# Antibody Fv design against YcfA

The target was YcfA from Alphaproteobacteria, a predicted RNA-binding protein of the HicA-like mRNA interferase family with a dsRBD-like fold.

Target sequence, possibly a single domain: MLTSSREIIRRLEREGWTLVRVTGSHHVFKNPASGNTLVVPHPKKDLGKGLVRAIYKGAGWNPD

Starting Fv: VH: EVQLVQSGAEVKKPGSSVKVSCKASGGTADIIDYSWVRQAPGQGLEWMGVIKLYDGDTNYAQKFQGRVTITADESTSTAYMELSSLRSEDTAVYYCARQEFDVVPGDDGGYWGQGTLVTVSS VL: NFMLTQPHSVSESPGKTVTISCTRSSGSISLYAVQWYQQRPGSAPTTVIYDNTKRQSGVPDRFSGSIDSSSNSASLTISGLKTEDEADYYCQSSDSSDNSYVFGGGTKLTVL

Folding the sequences together gives this model.
């Protein structure tokens, strides 16, 4: 699994998610095709496995 | 819903320190931030700092850098703010505020404690 | 580093509509989410609006939040004003450069 916020955001952007809001350091991404949103803390070198798994689930990604 | 209960009012002498607690009940959010905000008599809200529970990172307003320490104990669901080198200008009501976020958004929200009056008498 | 500017006071009659503005001095209001808090006299603040437009649970739908990119401002609108709406209202947003939070100076709403 990707664990850095930078790499996670890079993948979200490649898959068409766009940054729509920031609250503090928490970045909100929206997938315009589905209307779904995700919250990613950024910048962070290591988000911890619990948050990463929640992000993977929300993005529809299969954890390794 | 989330409820925040803060420790009781305190009277302090100049030069001392105060530590205010904020105990949370309820809440199951993925991402939790605690801010501490103060309000001097007749004044507006002044942000002091934040702790992010997911990694323990803190950020303090420049005005309080070096005097404020924000911590959290997840086993007791309690956040703390300690302010040192107190002076009369630090007389204020001190609030904890909890911001909740889900990674996949549902009902996010913000919650406030009842406030703690800290009086610094000269 | 930025400021949020609110009018010092507004007043309006019961049953009418009031709008409280919150102008951001730098950075985009549209990117950095705005919260609105109500503080009745002698009480702790409570959250009314979060994430620009979303009502906190239990807040009546006569409270609404909006963003205007062209003026770089947020607004809190209260329709059907009631005397219990008399309070101080604060907007709040963040500064991504140092992860700090900024409050507006507050607006005293008087319901006459």
């Amino acid at each position: 699994m990707l664990t850095s916020s930078r790499e996670i955001i890079r993948r979200l952007e490649r898959e068409g998610w766009t940054l729509v809001r920031v609250t503090g350091s928490h970045h909100v991404f929206k997938n315009p095709a589905s209307g779904n949103t995700l919250v990613v803390p950024h910048p962070k070198k290591d988000l911890g496995k619990g948050l990463v798994r929640a992000i993977y689930k929300g993005a529809g990604w299969n954890p390794d | 819903e989330v409820q925040l209960v803060q420790s009781g009012a305190e009277v302090k002498k100049p030069g001392s320190s105060v530590k205010v607690s904020c105990k949370a009940s309820g809440g199951t959010a993925d991402i939790i931030d605690y801010s501490w905000v103060r309000q001097a008599p007749g004044q507006g809200l002044e942000w002091m700092g934040v702790i992010k529970l997911y990694d323990g990172d803190t950020n303090y307003a420049q005005k309080f850098q070096g005097r404020v320490t924000i911590t959290a104990d997840e086993s007791t669901s309690t956040a703390y703010m300690e302010l040192s080198s107190l002076r009369s200008e630090d007389t204020a009501v001190y609030y904890c505020a909890r911001q909740e976020f889900d990674v996949v958004p549902g009902d996010d929200g913000g919650y406030w404690g009842q406030g703690t009056l800290v009086t610094v008498s000269s | 580093n930025f400021m949020l500017t609110q009018p010092h006071s507004v007043s309006e009659s019961p049953g009418k509509t009031v709008t409280i503005s919150c102008t951001r001095s730098s950075g985009s209001i549209s990117l950095y989410a705005v919260q609105w808090y109500q503080q009745r006299p002698g009480s702790a603040p409570t959250t009314v609006i979060y994430d620009n437009t979303k009502r906190q649970s239990g807040v009546p739908d006569r409270f609404s939040g909006s963003i205007d990119s062209s003026s770089n401002s947020a607004s809190l609108t209260i329709s059907g004003l009631k005397t219990e709406d008399e309070a101080d209202y604060y907007c709040q947003s963040s500064d991504s450069s140092d992860n700090s939070y900024v409050f507006g100076g507050g607006t005293k709403l008087t319901v006459l």

The site comprised the strands and connecting loop from L19 to V28, the strand from T37 to P41, loop residues K44 and L47, and a helix face bearing L51, A54, I55 and G58.

Binder residues are marked HC (heavy chain) or LC (light chain) and numbered sequentially along each chain; unmarked residues belong to the target. All structures and binding effects were computed, not measured. Each variant was built on and compared with the reference, the best design up to that point.

## 1. LC D51I

Given LC D51I, the model expected diminished binding. In CDR-L2, the aspartate had formed a salt bridge with R21, which isoleucine cannot do. That loss probably mattered, although the variant could not be placed reliably on the target.

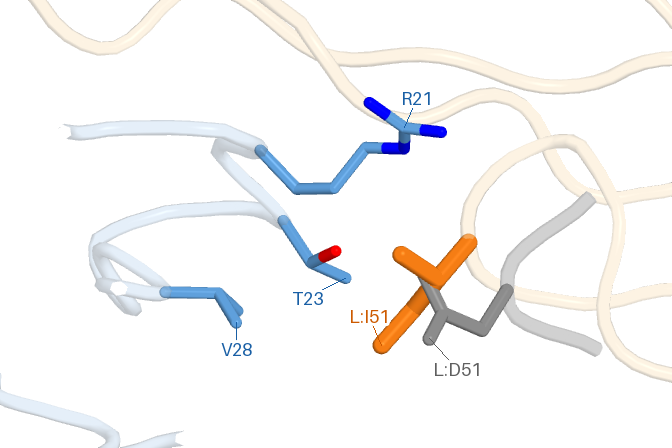
LC D51I, with the old side chain gray, the new one orange and target residues R21, T23 and V28 blue. Dashes in these pictures mark polar contacts in a single prediction; the description keeps to bonds found in a majority of the models.

## 2. HC D33N/Y54M

In silico, HC D33N/Y54M lowered affinity. The CDR-H1 aspartate had hydrogen-bonded to H26, and the CDR-H2 tyrosine had lain against P41, K44 and L51. Losing either the charge or the ring could have been responsible, and no dependable structure emerged.

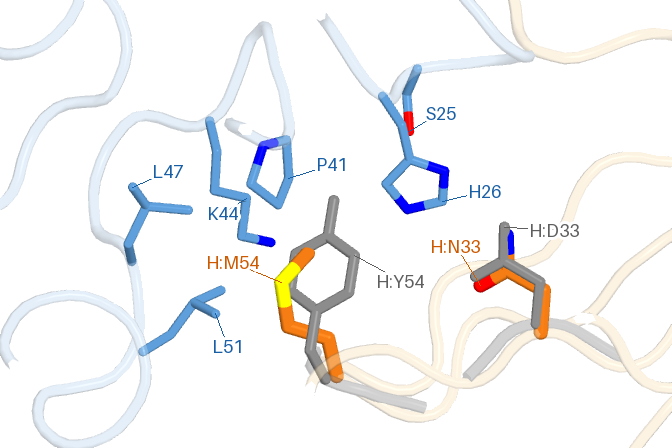
HC D33N/Y54M near target H26, P41, K44 and L51.

## 3. HC D33H/LC S30L

Against the reference, HC D33H/LC S30L lost on predicted affinity. Histidine put a bulkier ring in place of the carboxylate bonded to H26, while leucine replaced a CDR-L1 serine that only grazed V20 and R21. The binding mode became uncertain, and neither change could be singled out.

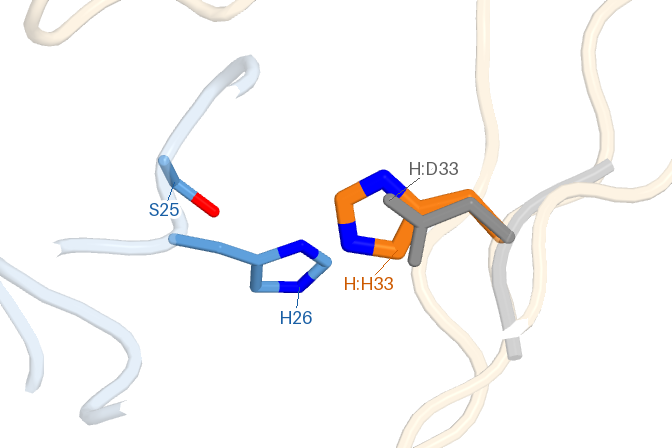
HC D33H beside target S25 and H26.

## 4. HC V103F

According to the prediction, HC V103F bound worse than the reference. This CDR-H3 valine had paired its backbone with V39 and rested against A54 and I55. Phenylalanine may have been too large for the space between strand and helix, though its placement was unresolved.

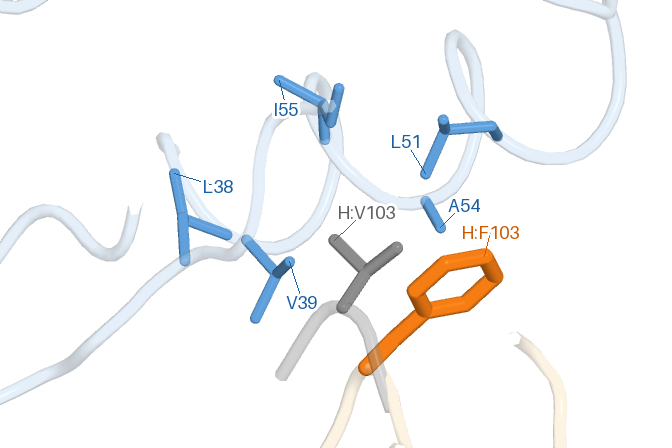
HC V103F among target V39, L51, A54 and I55.

## 5. LC L31K/A33S

With LC L31K/A33S, the model expected essentially unaltered binding. Both CDR-L1 positions kept their backbone hydrogen bonds with V22. Lysine gave up the leucine's packing against L19, R21 and V22, while serine added packing and a hydrogen bond to T23, perhaps offsetting the loss.

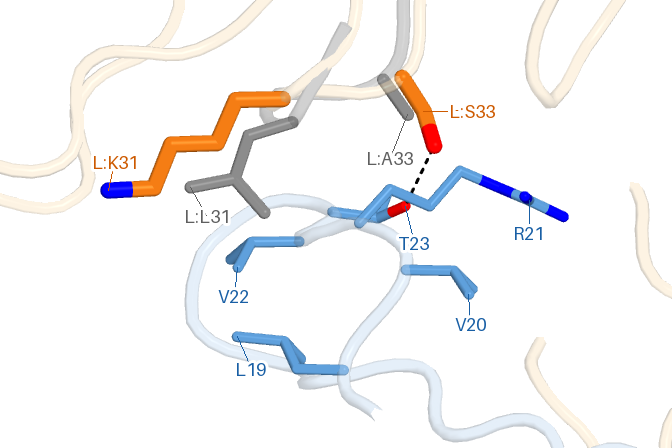
LC L31K/A33S along target L19 to T23.

## 6. HC I31M/LC Y32V

In silico, HC I31M/LC Y32V left affinity about the same. Methionine covered H26, V39, P41 and L51 as isoleucine had, and valine still met V22, suggesting that other nonpolar side chains could serve here. Some neighbouring contacts shifted, and the starting design remained the reference.

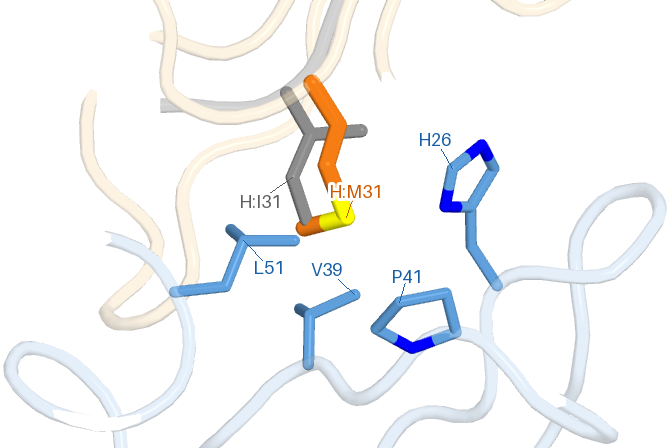
HC I31M with target H26, V39, P41 and L51.

## 7. HC Q99E/D102L

HC Q99E/D102L beat the reference on predicted affinity and was carried forward. Both before and after, HC position 99 lacked a stable target contact and HC position 102 merely brushed V39. Elsewhere, HC I31 lost its packing with V39, as did HC Y54 with L51. The contacts did not explain the gain from these CDR-H3 changes.

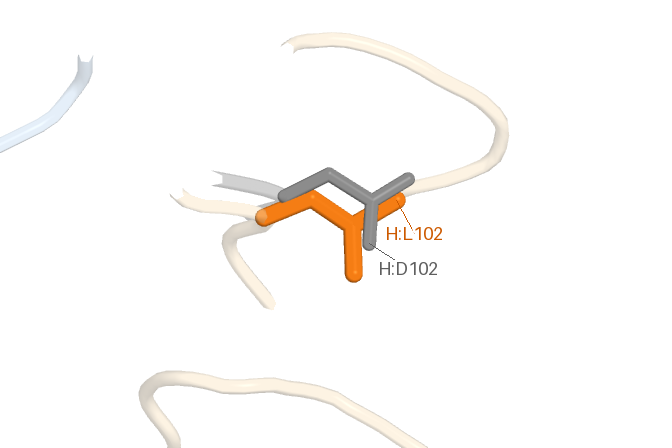
HC D102L, with no target residue near enough to draw.

## 8. HC I31P/LC Y32N

HC I31P/LC Y32N was predicted to bind far worse than the reference, and no trustworthy complex was obtained. The isoleucine had contacted H26, P41 and L51, and the tyrosine V22. Proline may have distorted CDR-H1, polar asparagine may have suited V22 poorly, or both.

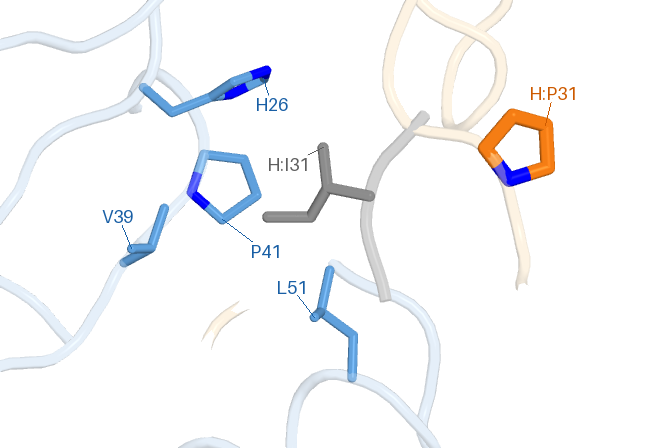
HC I31P laid onto the earlier design's pose, near target H26, V39, P41 and L51.

## 9. HC F101L/LC A33S

Given HC F101L/LC A33S, the model expected similar binding, and the reference stood. In CDR-H3, leucine preserved the packing against T23 and H26, so an aromatic ring seemed dispensable. Serine kept the alanine's contacts and added a hydrogen bond to the V22 backbone.

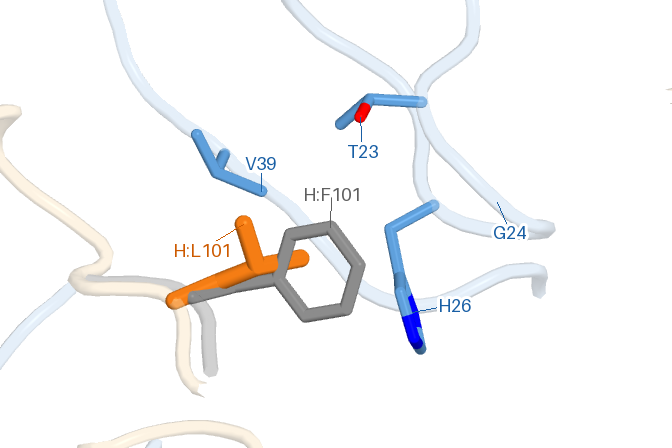
HC F101L near target T23, G24, H26 and V39.

## 10. HC D107P/D108V

In silico, HC D107P/D108V raised affinity, and it became the reference. Neither CDR-H3 aspartate had engaged the target consistently. Proline now packed against V28, while valine made no lasting contact. The HC P105 backbone hydrogen-bonded to T37 in place of earlier packing, and HC Y54 regained L51. New nonpolar contact, a stiffer loop or reduced negative charge could each have contributed.

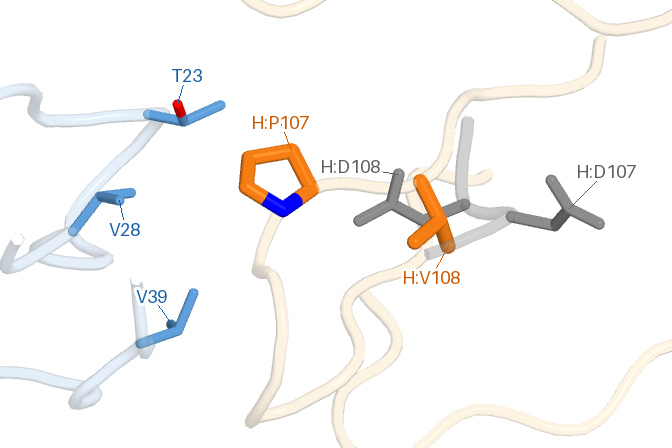
HC D107P/D108V near target T23, V28 and V39, with the old binder laid onto the new pose.

## 11. HC P105G

Against the reference, HC P105G won on predicted affinity and was kept. The proline's backbone hydrogen bond to T37 became a bond between the two backbones. Glycine is flexible and has the amide hydrogen that proline lacks, which plausibly helped CDR-H3 pair with this strand. LC S30 and LC A33 also gained contacts with R21, and positively charged LC K54 no longer sat close to that arginine.

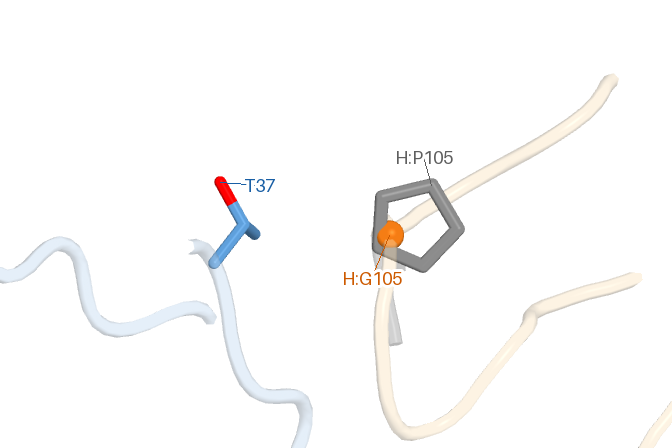
HC P105G beside target T37.

## 12. HC V104N/LC S96W

According to the prediction, HC V104N/LC S96W bound much like the reference, and it was not kept. Both original residues had only skimmed the target. Asparagine hydrogen-bonded to the A54 backbone, and the CDR-L3 tryptophan spread over V22, S25, H27, H42 and P43. However, the bonds from HC G105 to T37 and LC N99 to S25 disappeared, possibly cancelling any benefit.

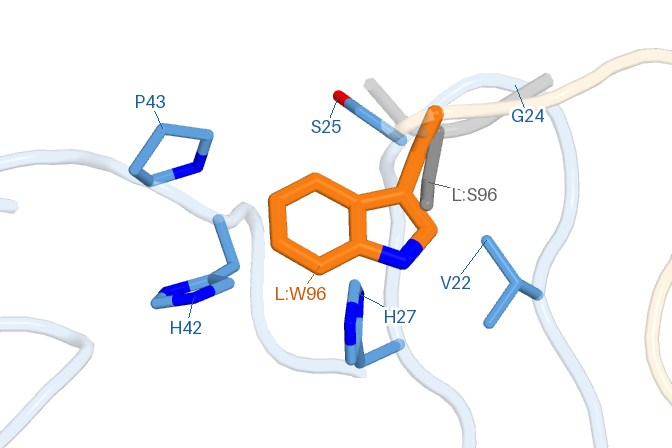
LC S96W with target V22, S25, H27, H42 and P43.

## 13. LC N52W

Given LC N52W, the model expected greatly diminished binding. Tryptophan packed against R21 as the CDR-L2 asparagine had, but LC S30 and LC A33 lost their contacts with R21, LC K54 again approached it, and HC G105 unpaired from T37. The large ring probably disturbed the fit well beyond its own position.

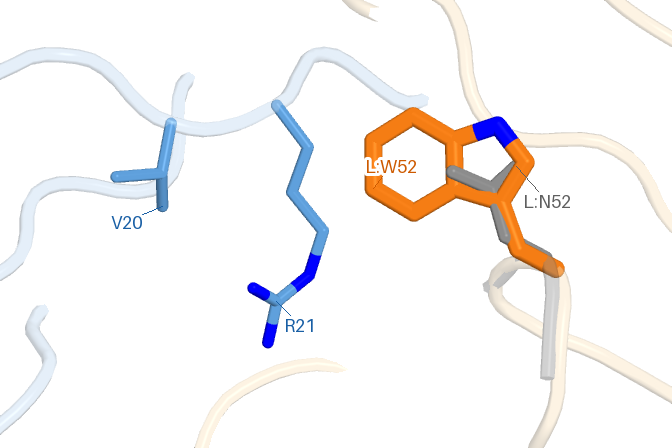
LC N52W next to target V20 and R21.

## 14. HC F101W/LC S94Q

In silico, HC F101W/LC S94Q made little difference to affinity. Tryptophan retained packing with T23 and H26, hydrogen-bonded to T23 and reached V39. In CDR-L3, glutamine kept the bond to the G24 backbone and added packing from V22 to G24. The extra contacts brought no evident advantage, so the reference stayed.

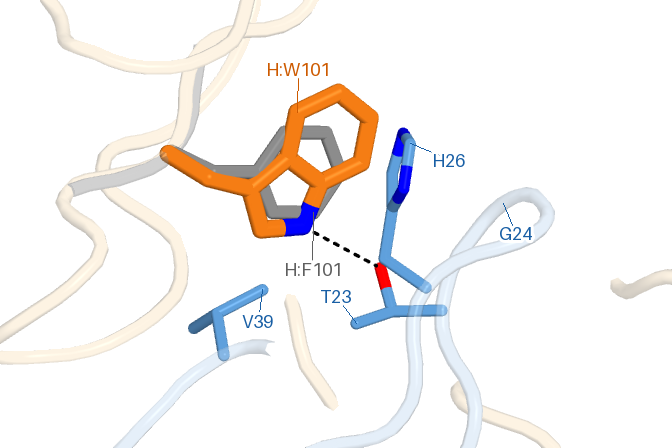
HC F101W near target T23, G24, H26 and V39.

## 15. HC F101E/LC D51E

Against the reference, HC F101E/LC D51E lost heavily on predicted affinity. HC E101 hydrogen-bonded to H26 but no longer packed against T23. LC E51 preserved the R21 salt bridge, yet LC S30 and LC A33 lost their hold on that arginine. Burying a charge where nonpolar residues had served may have been costly, as may lengthening the acid beside R21.

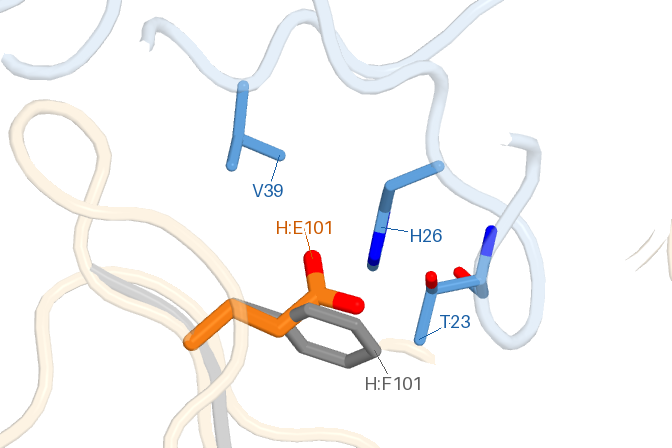
HC F101E near target T23, H26 and V39.

## 16. HC V103W/V104N

HC V103W/V104N was predicted to bind far worse than the reference. Tryptophan kept the backbone pairing with V39 and the contact with A54, but exchanged I55 for L51; asparagine, like valine before it, scarcely reached the target. HC I31 lost packing with P41 and L51, and HC D55 with K44. Crowding by tryptophan would fit the HC V103F result, although this variant did not isolate it.

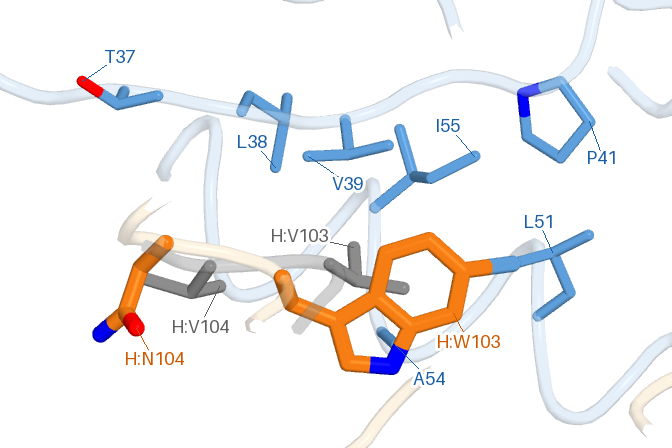
HC V103W/V104N among target T37, V39, P41, L51, A54 and I55.

## The final design and the target's preferences

The best design was variant 11, which carried HC Q99E/D102L/P105G/D107P/D108V and was predicted to bind far better than the start. Every retained change lay in CDR-H3.

Final Fv: VH: EVQLVQSGAEVKKPGSSVKVSCKASGGTADIIDYSWVRQAPGQGLEWMGVIKLYDGDTNYAQKFQGRVTITADESTSTAYMELSSLRSEDTAVYYCAREEFLVVGGPVGGYWGQGTLVTVSS VL: NFMLTQPHSVSESPGKTVTISCTRSSGSISLYAVQWYQQRPGSAPTTVIYDNTKRQSGVPDRFSGSIDSSSNSASLTISGLKTEDEADYYCQSSDSSDNSYVFGGGTKLTVL

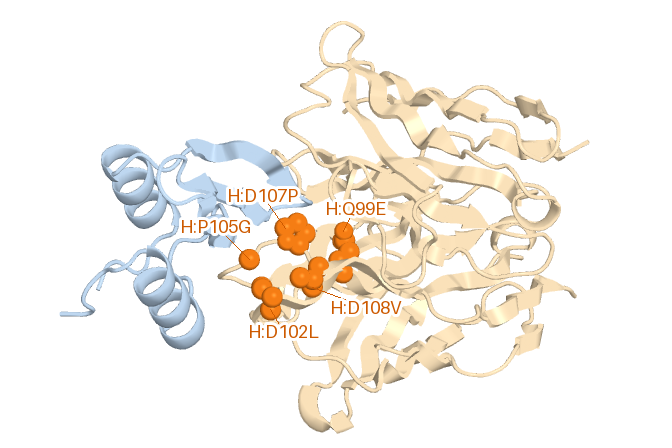
The final complex, with the target pale blue, the binder pale orange and the side chains that differ from the start as orange spheres.

The predictions favored a binder that paired its backbone with the target's strands: LC L31 and LC A33 with V22, HC V103 with V39, and HC G105 with T37. That glycine was the only improvement traced to a single change. The others came in pairs, one of which set HC P107 against V28.

Around this pairing, the favored design placed nonpolar side chains at HC position 31 over H26, V39, P41 and L51, at HC position 101 over T23 and H26, and at LC position 32 against V22. These positions tolerated some variety, whereas HC position 103 did best with compact valine. Aspartates supplied the polar anchors: LC D51 for R21, HC D33 for H26, and the untested HC D55 and HC D57 for K44.

The predictions argued against aromatic bulk at HC position 103, tryptophan at LC position 52 and removal of the acid at LC position 51. With less certainty, because the changes were paired, they also disfavored replacing HC D33, proline at HC position 31, asparagine at LC position 32, and glutamate at HC position 101 or LC position 51. Overall, they favored adjusting CDR-H3 over enlarging side chains that already met the target.